# Shaping a minibinder against ClpS 2

A lysine in the short loop between two helices marks the site studied here on ATP-dependent Clp protease adapter protein ClpS 2, from Frankliniella fusca. The binder was a helical protein of 81 residues. All structures and outcomes were computed by modelling, and none was measured in the laboratory.

Target sequence: MAPAAKTHKAVLQVLQSAKPKLRKAILDNSDRALVYAICEICDNLLRGNIPISESHKVKLRRHRDTIRQLAQRGEGWQVKKKTLEQTGGSFLPLLLTAVASVLPSLFQ

Starting binder sequence: MDVVSFLLKVLGPEQAFKFFELASKAVGGEDSEFEKFAEEIEEIIDNEEEWKKEIEKWGEILQPLLSLEELVEMFDEVLEN

The predicted pose of the binder on its target:
């Protein structure tokens, strides 16, 4: 099976560049698979599996608690969807840009 | 389902109408098929089942004509207005 991020690649690319209103609309209508794709990226980032640049690491530190919540095991996808909705996904353009800068094939 | 159809369904028929108006300018000018799609959306805007069924057809036609960058810019513009 392909990783969840690959099955939603186009929507993730949209989230990378979308302004707040479009991003909110996508997240409010997100299904389990999209939520888990985002969570999987957060988990891999925290595990050090994605060698993002130091400058991106510095910028992402202010979102550390949100990224940890999304990566945390044992909570249902609806709880994680609520976390995304409450933050408006404001960290996603930075996160997805940082990931795409070192793993562009995952998004194309 | 393609990304255009997905996003139009997420945003609803009013935004789909605006999007097809923008697409007509971007792809083929004032006389493009996408102006006709906007008119068709306007006629069925209150019928959710019919609207959702038809948007998949029009999204499939439009999707190959736009880059992802163009799509994002157009959807952001629709929502800003």
């Amino acid at each position: 099976m392909a990783p969840a991020a690959k099955t939603h690649k186009a929507v993730l690319q949209v989230l990378q560049s979308a302004k707040p209103k479009l991003r909110k609309a996508i997240l409010d209508n997100s299904d389990r698979a999209l939520v888990y794709a985002i969570c999987e990226i957060c988990d891999n980032l925290l595990r050090g599996n994605i060698p993002i640049s130091e400058s991106h690491k510095v910028k992402l530190r202010r979102h550390r608690d949100t990224i940890r919540q999304l990566a945390q095991r044992g909570e249902g996808w609806q709880v994680k969807k609520k976390t995304l909705e409450q933050t408006g996904g404001s960290f996603l353009p930075l996160l997805l840009t940082a990931v795409a800068s070192v793993l562009p094939s995952l998004f194309q | 389902m393609d990304v255009v159809s997905f996003l139009l369904k997420v945003l609803g028929p009013e935004q789909a109408f605006k999007f097809f108006e923008l697409a007509s300018k971007a792809v083929g000018g004032e006389d493009s098929e996408f102006e006709k799609f906007a008119e068709e959306i306007e006629e069925i805007i209150d019928n959710e089942e019919e609207w959702k069924k038809e948007i998949e057809k029009w999204g499939e036609i439009l999707q190959p004509l736009l880059s992802l960058e163009e799509l994002v810019e157009m959807f952001d513009e629709v929502l800003e207005n």

Binder helix 1 laid Val3, Phe6, Leu7, Val10 and Leu11 across both target helices. Binder helix 5 added Leu68, Val72, Phe75, Asp76 and Leu79, running from target Gln13 past the loop lysine, Lys19, to Leu22. Each candidate was built from and compared with the reference, the best design so far, and its mutations were kept only if it ranked higher. All mutations were in the binder.

## The nonpolar faces of helices 1 and 5

Phe6→Leu + Leu79→Ile ranked lower than the starting design. The Phe6 ring had rested on target Val11, whereas leucine only grazed Val11 and Thr7. Ile79 still lay against target Lys21 and Leu22 but lacked the hydrogen bond from the Leu79 backbone to Lys21. Either change could have contributed.

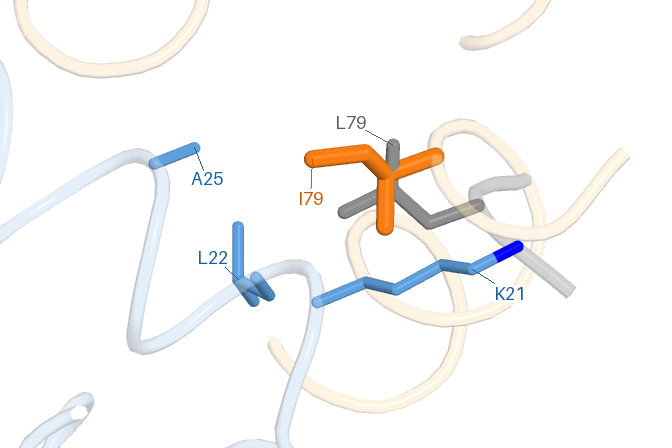
Leu79→Ile beside target Lys21, Leu22 and Ala25, with the old side chain gray, the new one orange and target residues blue. Only one of the repeated predictions is pictured each time, with dashes for its possible hydrogen bonds; some don't hold up in repeat predictions, and the text doesn't count them.

Leu7→Phe + Asp76→Ser brought a large predicted loss, and the model could no longer place the binder reliably. Leu7 had fitted against target Val14 and Ile26, where a rigid ring may have been too bulky. Asp76 had hydrogen-bonded to the backbone of target Lys19, which the shorter serine might not have reached.

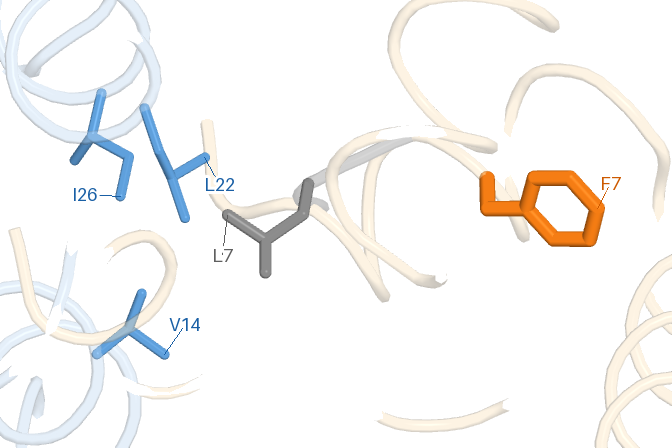
Leu7→Phe near target Val14, Leu22 and Ile26, with the candidate overlaid on the reference pose.

With Phe6→Tyr + Leu7→Asn + Val72→Phe, predicted affinity decreased sharply. No dependable binding geometry emerged, so only the old contacts offered clues. Asparagine put an amide where leucine had met target Val14 and Ile26, and burying an unpartnered polar group is generally costly. Phenylalanine also added bulk where Val72 had touched target Val14.

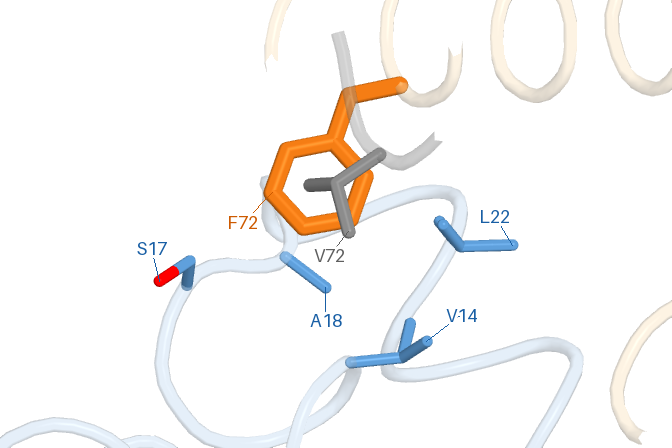
Val72→Phe near target Val14, Ser17, Ala18 and Leu22.

Leu68→Asn + Glu80→Arg ranked far lower, with the binder's position uncertain. Leu68 had leaned on target Gln13, and asparagine offered less nonpolar surface. Glu80 had only brushed target Lys19, but reversing its charge may have introduced repulsion near that lysine.

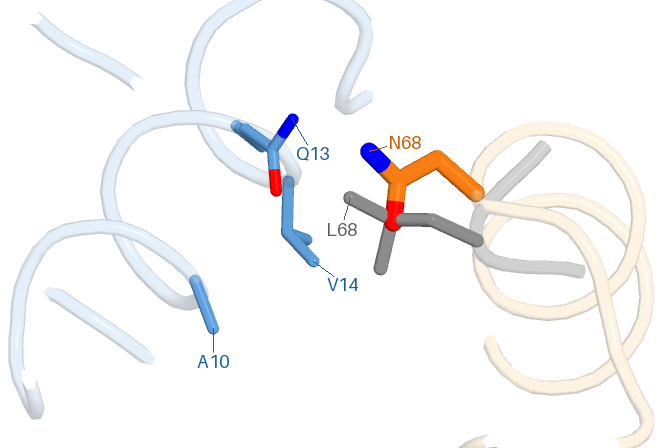
Leu68→Asn near target Ala10, Gln13 and Val14.

Leu68→Tyr + Val72→Asn + Asp76→Glu was predicted to diminish binding greatly and gave no trustworthy complex. The mutations altered successive turns of helix 5, which had met target Gln13, Val14 and the Lys19 backbone. Asparagine probably suited Val14 poorly, and glutamate, although still acidic, may have overshot the backbone hydrogen bond.

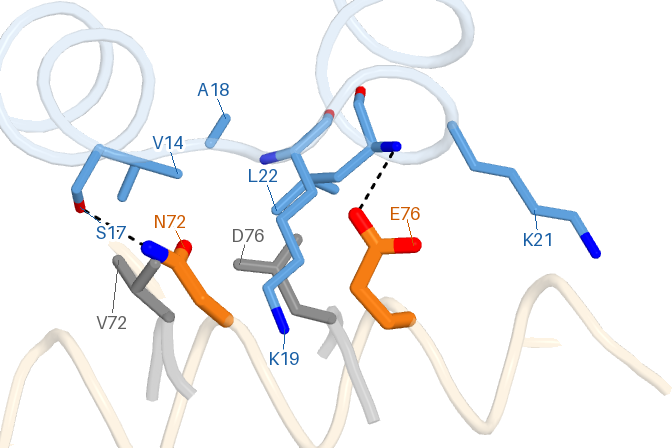
Asp76→Glu and Val72→Asn beside target Val14, Ser17, Ala18, Lys19, Lys21 and Leu22.

Val72→Phe + Leu79→Asn also produced a large predicted loss and an unresolved binding mode. Phenylalanine may have crowded target Val14, while asparagine replaced the hydrocarbon that had covered target Leu22 and part of Lys21. Both candidates containing Phe72 fared badly, but neither tested it alone.

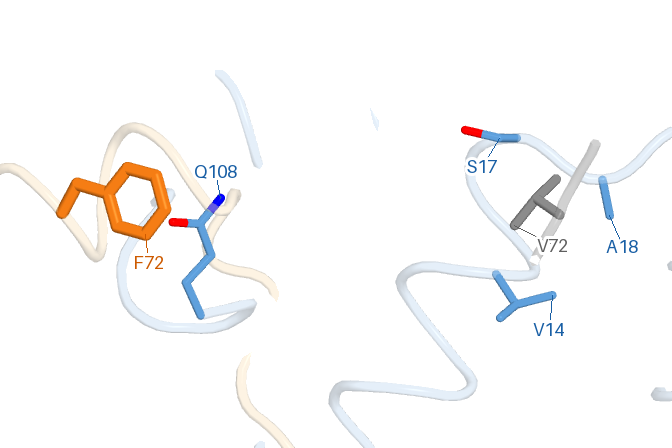
Val72→Phe overlaid on the reference pose, with target Val14, Ser17, Ala18 and Gln108.

## The chain ends and the target loop

Asp2→Asn + Trp58→Met + Glu80→Asp ranked higher and became the reference. Positions 2 and 58 had no lasting contact with the target before or after. Asp80 kept the negative charge and lightly touched target Lys21 as well as Lys19. Meanwhile, the backbone of binder Met1 gained a hydrogen bond to target Thr7. That bond may have helped, although no single mutation could be credited.

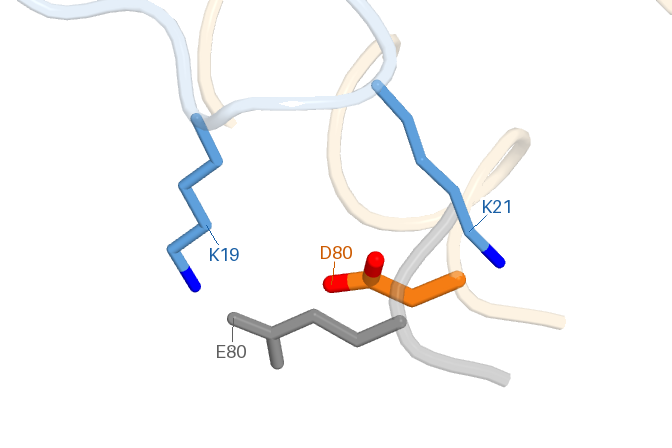
Glu80→Asp beside target Lys19 and Lys21.

For Met1→Ser + Phe6→Tyr + Leu71→Gly, predicted affinity decreased steeply, and the docking became unreliable. Met1 had supplied the new bond to target Thr7, and tyrosine added a hydroxyl to a ring that had met Thr7 and Val11. Leu71 had not engaged the target, but glycine tends to destabilize helices and may have loosened helix 5.

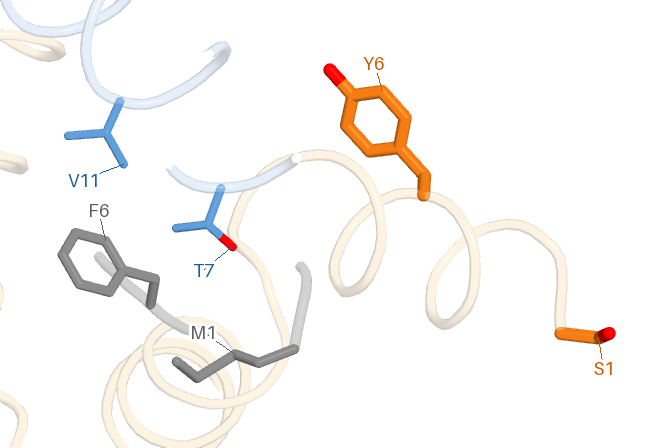
Phe6→Tyr and Met1→Ser near target Thr7 and Val11, with the candidate overlaid on the reference pose.

Leu7→Lys + Leu11→Gln + Leu79→Tyr ranked much lower, leaving no credible arrangement of the two chains. Lysine brought a charge to the position facing target Val14 and Ile26, a likely penalty. Glutamine replaced a leucine that had skimmed target Ala25, and tyrosine demanded more room beside target Lys21 and Leu22.

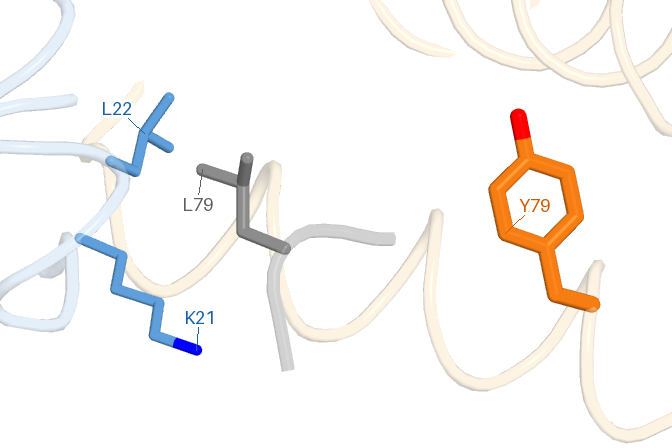
Leu79→Tyr near target Lys21 and Leu22, with the candidate overlaid on the reference pose.

Glu21→Lys + Asp76→Asn + Leu79→Met was predicted to boost binding and was carried forward. Binder position 21 stayed clear of the target. Where Asp76 had hydrogen-bonded to the target backbone at Lys19, Asn76 bonded at both Ser17 and Lys19 and also nestled against Ala18. An amide can donate as well as accept hydrogen bonds, which plausibly suited the exposed loop backbone.

Met79 preserved the packing on target Lys21 and Leu22 without the backbone bond to Lys21, so that bond appeared dispensable. Binder Val10 also lost touch with target Ala25.

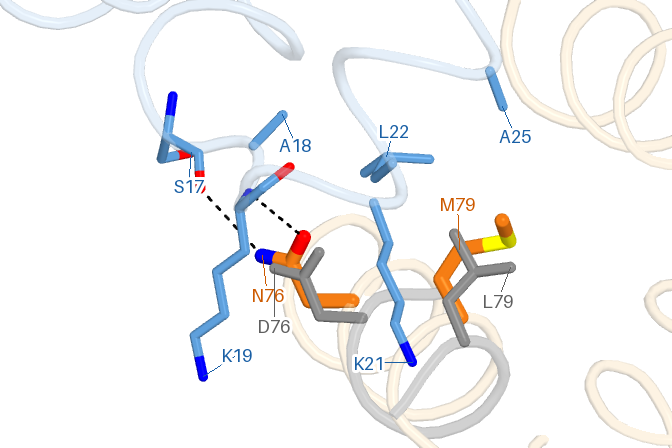
Asp76→Asn and Leu79→Met with target Ser17, Ala18, Lys19, Lys21, Leu22 and Ala25.

## Helix 1 across the target helices

Leu7→Val + Val10→Arg + Phe75→Leu gave a large predicted loss. The shorter Val7 kept target Ile26 but no longer reached Val14, and Leu75 met target Leu22 with a smaller side chain. Arg10 added hydrogen bonds to the existing contact with target Asn29. Those bonds at the rim apparently could not offset thinner central packing or the cost of accommodating arginine.

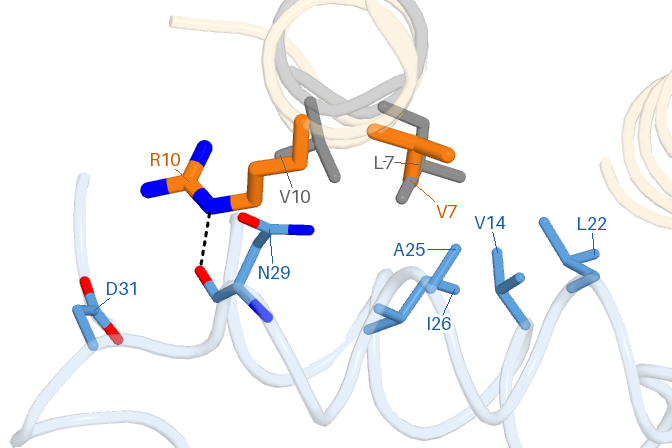
Val10→Arg and Leu7→Val among target Val14, Leu22, Ala25, Ile26, Asn29 and Asp31.

Val3→Ile + Phe6→Trp + Val72→Ala left the ranking essentially unchanged and was not kept. Ile3 still covered target Ala10 and Val11, and Trp6 still lay on Val11. Ala72 retained target Val14 but gave up Ser17. Elsewhere, binder Leu68 reached target Ala10 while Leu7 slipped off Val14. Gains and losses may have cancelled, with a large ring at position 6 and a small residue at 72 tolerated in this combination.

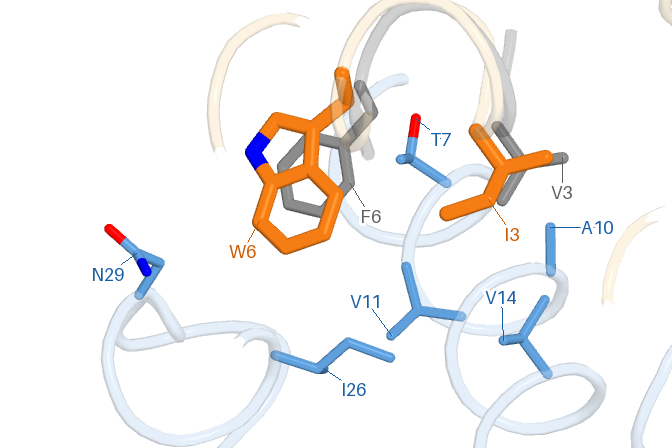
Val3→Ile and Phe6→Trp with target Thr7, Ala10, Val11, Val14, Ile26 and Asn29.

Val3→Ile + Phe6→Ser + Leu68→Ala ranked far lower. Serine abandoned the contact with target Val11, although Ala68 still touched target Gln13. The binder shifted, moving Ile3 from target Ala10 toward Val14, while binder Leu7 lost target Val14 and Asn76 lost target Ala18. Because Ile3 had been tolerated in the previous candidate, the two shortened side chains were the likelier causes.

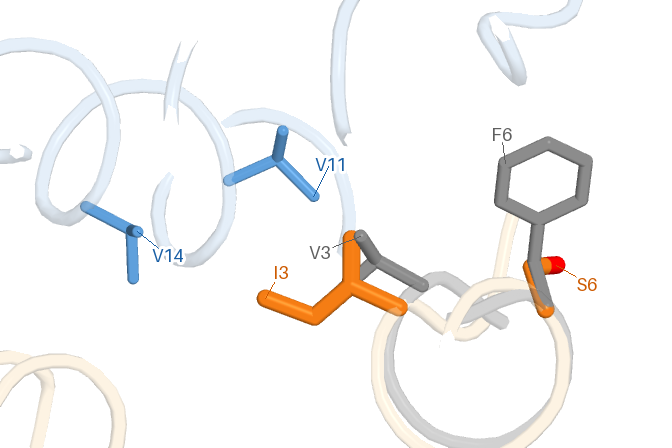
Val3→Ile and Phe6→Ser near target Val11 and Val14, with the reference binder overlaid on the new pose.

Predicted affinity decreased with Val3→Leu + Phe6→Met + Val10→Leu, although all three positions stayed nonpolar. Leu3 kept target Ala10 but traded Val11 for Val14. Met6 remained on target Val11, and Leu10 touched target Ile26 in addition to Asn29. The contacts did not clearly explain the decline, though a flexible methionine may have covered Val11 less well than a ring.

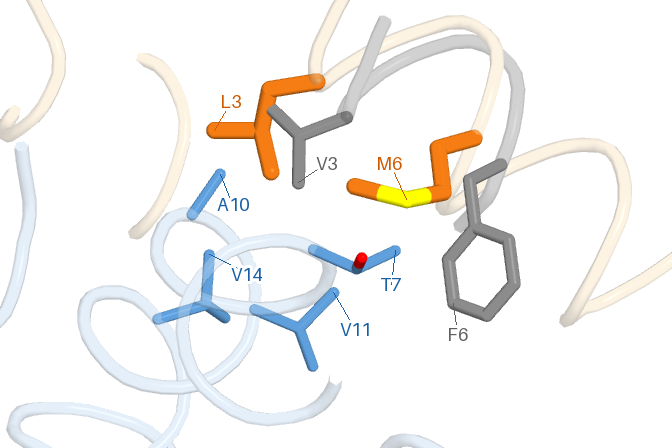
Val3→Leu and Phe6→Met beside target Thr7, Ala10, Val11 and Val14.

Val10→Ile + Leu11→Val ranked about level with the reference, which stayed in place. Isoleucine extended the packing from target Asn29 to Ala25 and Ile26, whereas the shorter residue at binder position 11 nearly withdrew from target Leu22. The broader contact at position 10 brought no net advantage in this pairing.

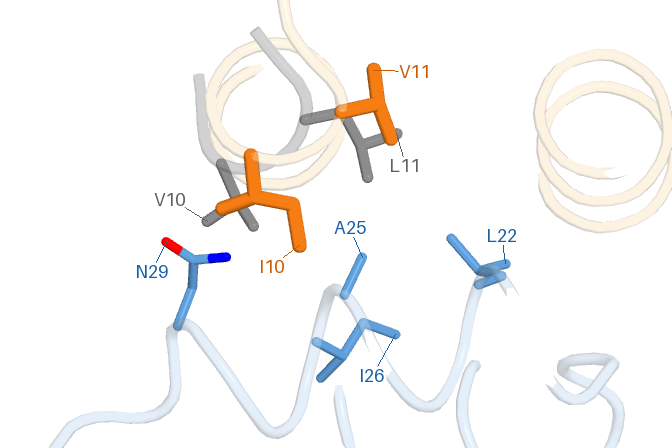
Val10→Ile and Leu11→Val with target Leu22, Ala25, Ile26 and Asn29.

## The rim and the binder's outer helices

Leu11→Val + Glu42→Leu yielded a predicted gain and became the reference. The new valine again made only glancing contact with target Leu22, but binder Val10 recovered its packing on target Ala25. Position 42, in helix 3, did not engage the target in either form. Trimming position 11 may have let helix 1 settle, yet the same mutation had brought no gain alongside Ile10, so its share remained uncertain.

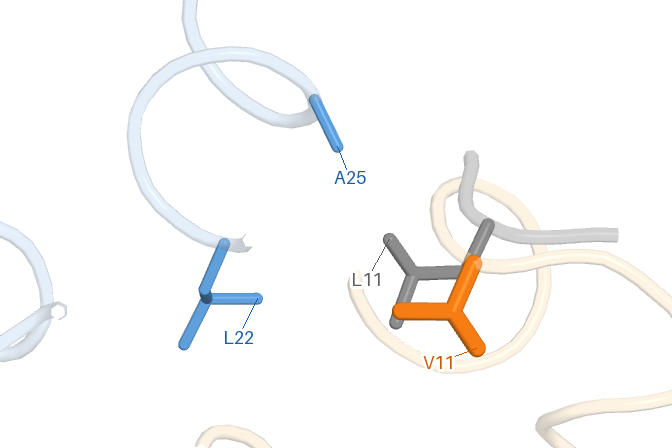
Leu11→Val beside target Leu22 and Ala25.

With Phe17→Ala + Phe19→Val, predicted affinity increased, and both mutations were retained. These positions in binder helix 2 had no persistent target contact before or after, so the contacts offered no explanation. Removing the rings might have changed how the binder's own helices packed.

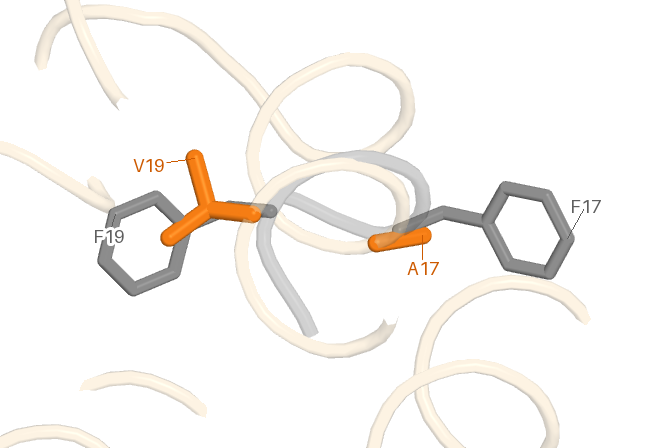
Phe17→Ala and Phe19→Val, with no target residue close enough to be drawn.

Met1→Leu + Asp80→Thr ranked lower. Leu1 only brushed target Thr7, without the backbone hydrogen bond that Met1 had made. Thr80 stayed in light contact with target Lys19 and Lys21 but carried no negative charge to complement them. Either end of the chain could have accounted for the predicted loss.

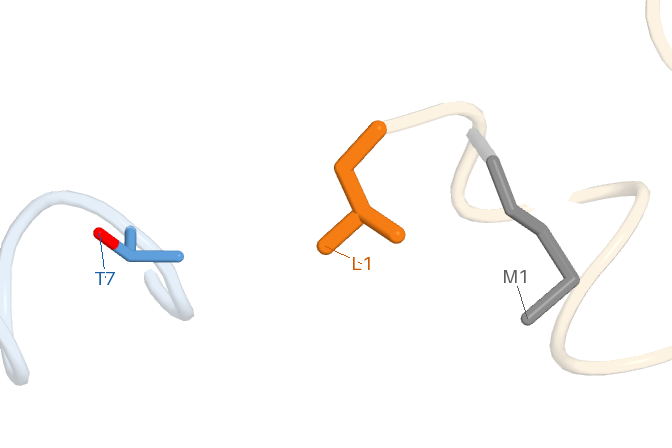
Met1→Leu beside target Thr7.

## The whole interface

The best design was the reference established by Phe17→Ala + Phe19→Val. It also carried Asp2→Asn, Leu11→Val, Glu21→Lys, Glu42→Leu, Trp58→Met, Asp76→Asn, Leu79→Met and Glu80→Asp. It ranked far higher than the start, and its interface was modelled with confidence.

Final binder sequence: MNVVSFLLKVVGPEQAAKVFKLASKAVGGEDSEFEKFAEEILEIIDNEEEWKKEIEKMGEILQPLLSLEELVEMFNEVMDN

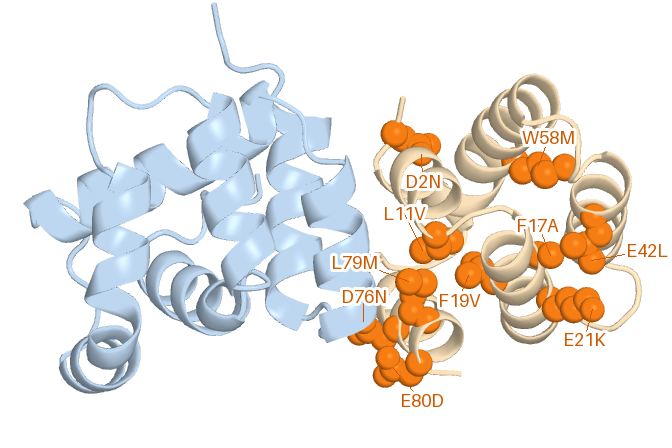
The final complex, with the target pale blue, the binder pale orange and side chains that differ from the start as orange spheres.

Because the mutations came in groups, the preferences at individual positions remained inferences. The predictions favored a nonpolar face on helix 1: valine or isoleucine at 3 for target Ala10 and Val11, phenylalanine or possibly tryptophan at 6 for Val11, leucine at 7 for Val14 and Ile26, and valine or isoleucine at 10 for Ala25 and Asn29. On helix 5 they favored Leu68 against target Gln13 and Val14, a small nonpolar residue at 72 against Val14, and Phe75 and Met79 against Leu22.

The favored polar features were Asn76 bonding to the target backbone at Ser17 and Lys19, the Met1 backbone bonding to target Thr7, and an acidic residue at 80 near the target's lysines. The predictions argued against polar or charged side chains at 7, 72 and 79, against rings at those same positions, and against giving up the ring at 6 or adding a hydroxyl to it.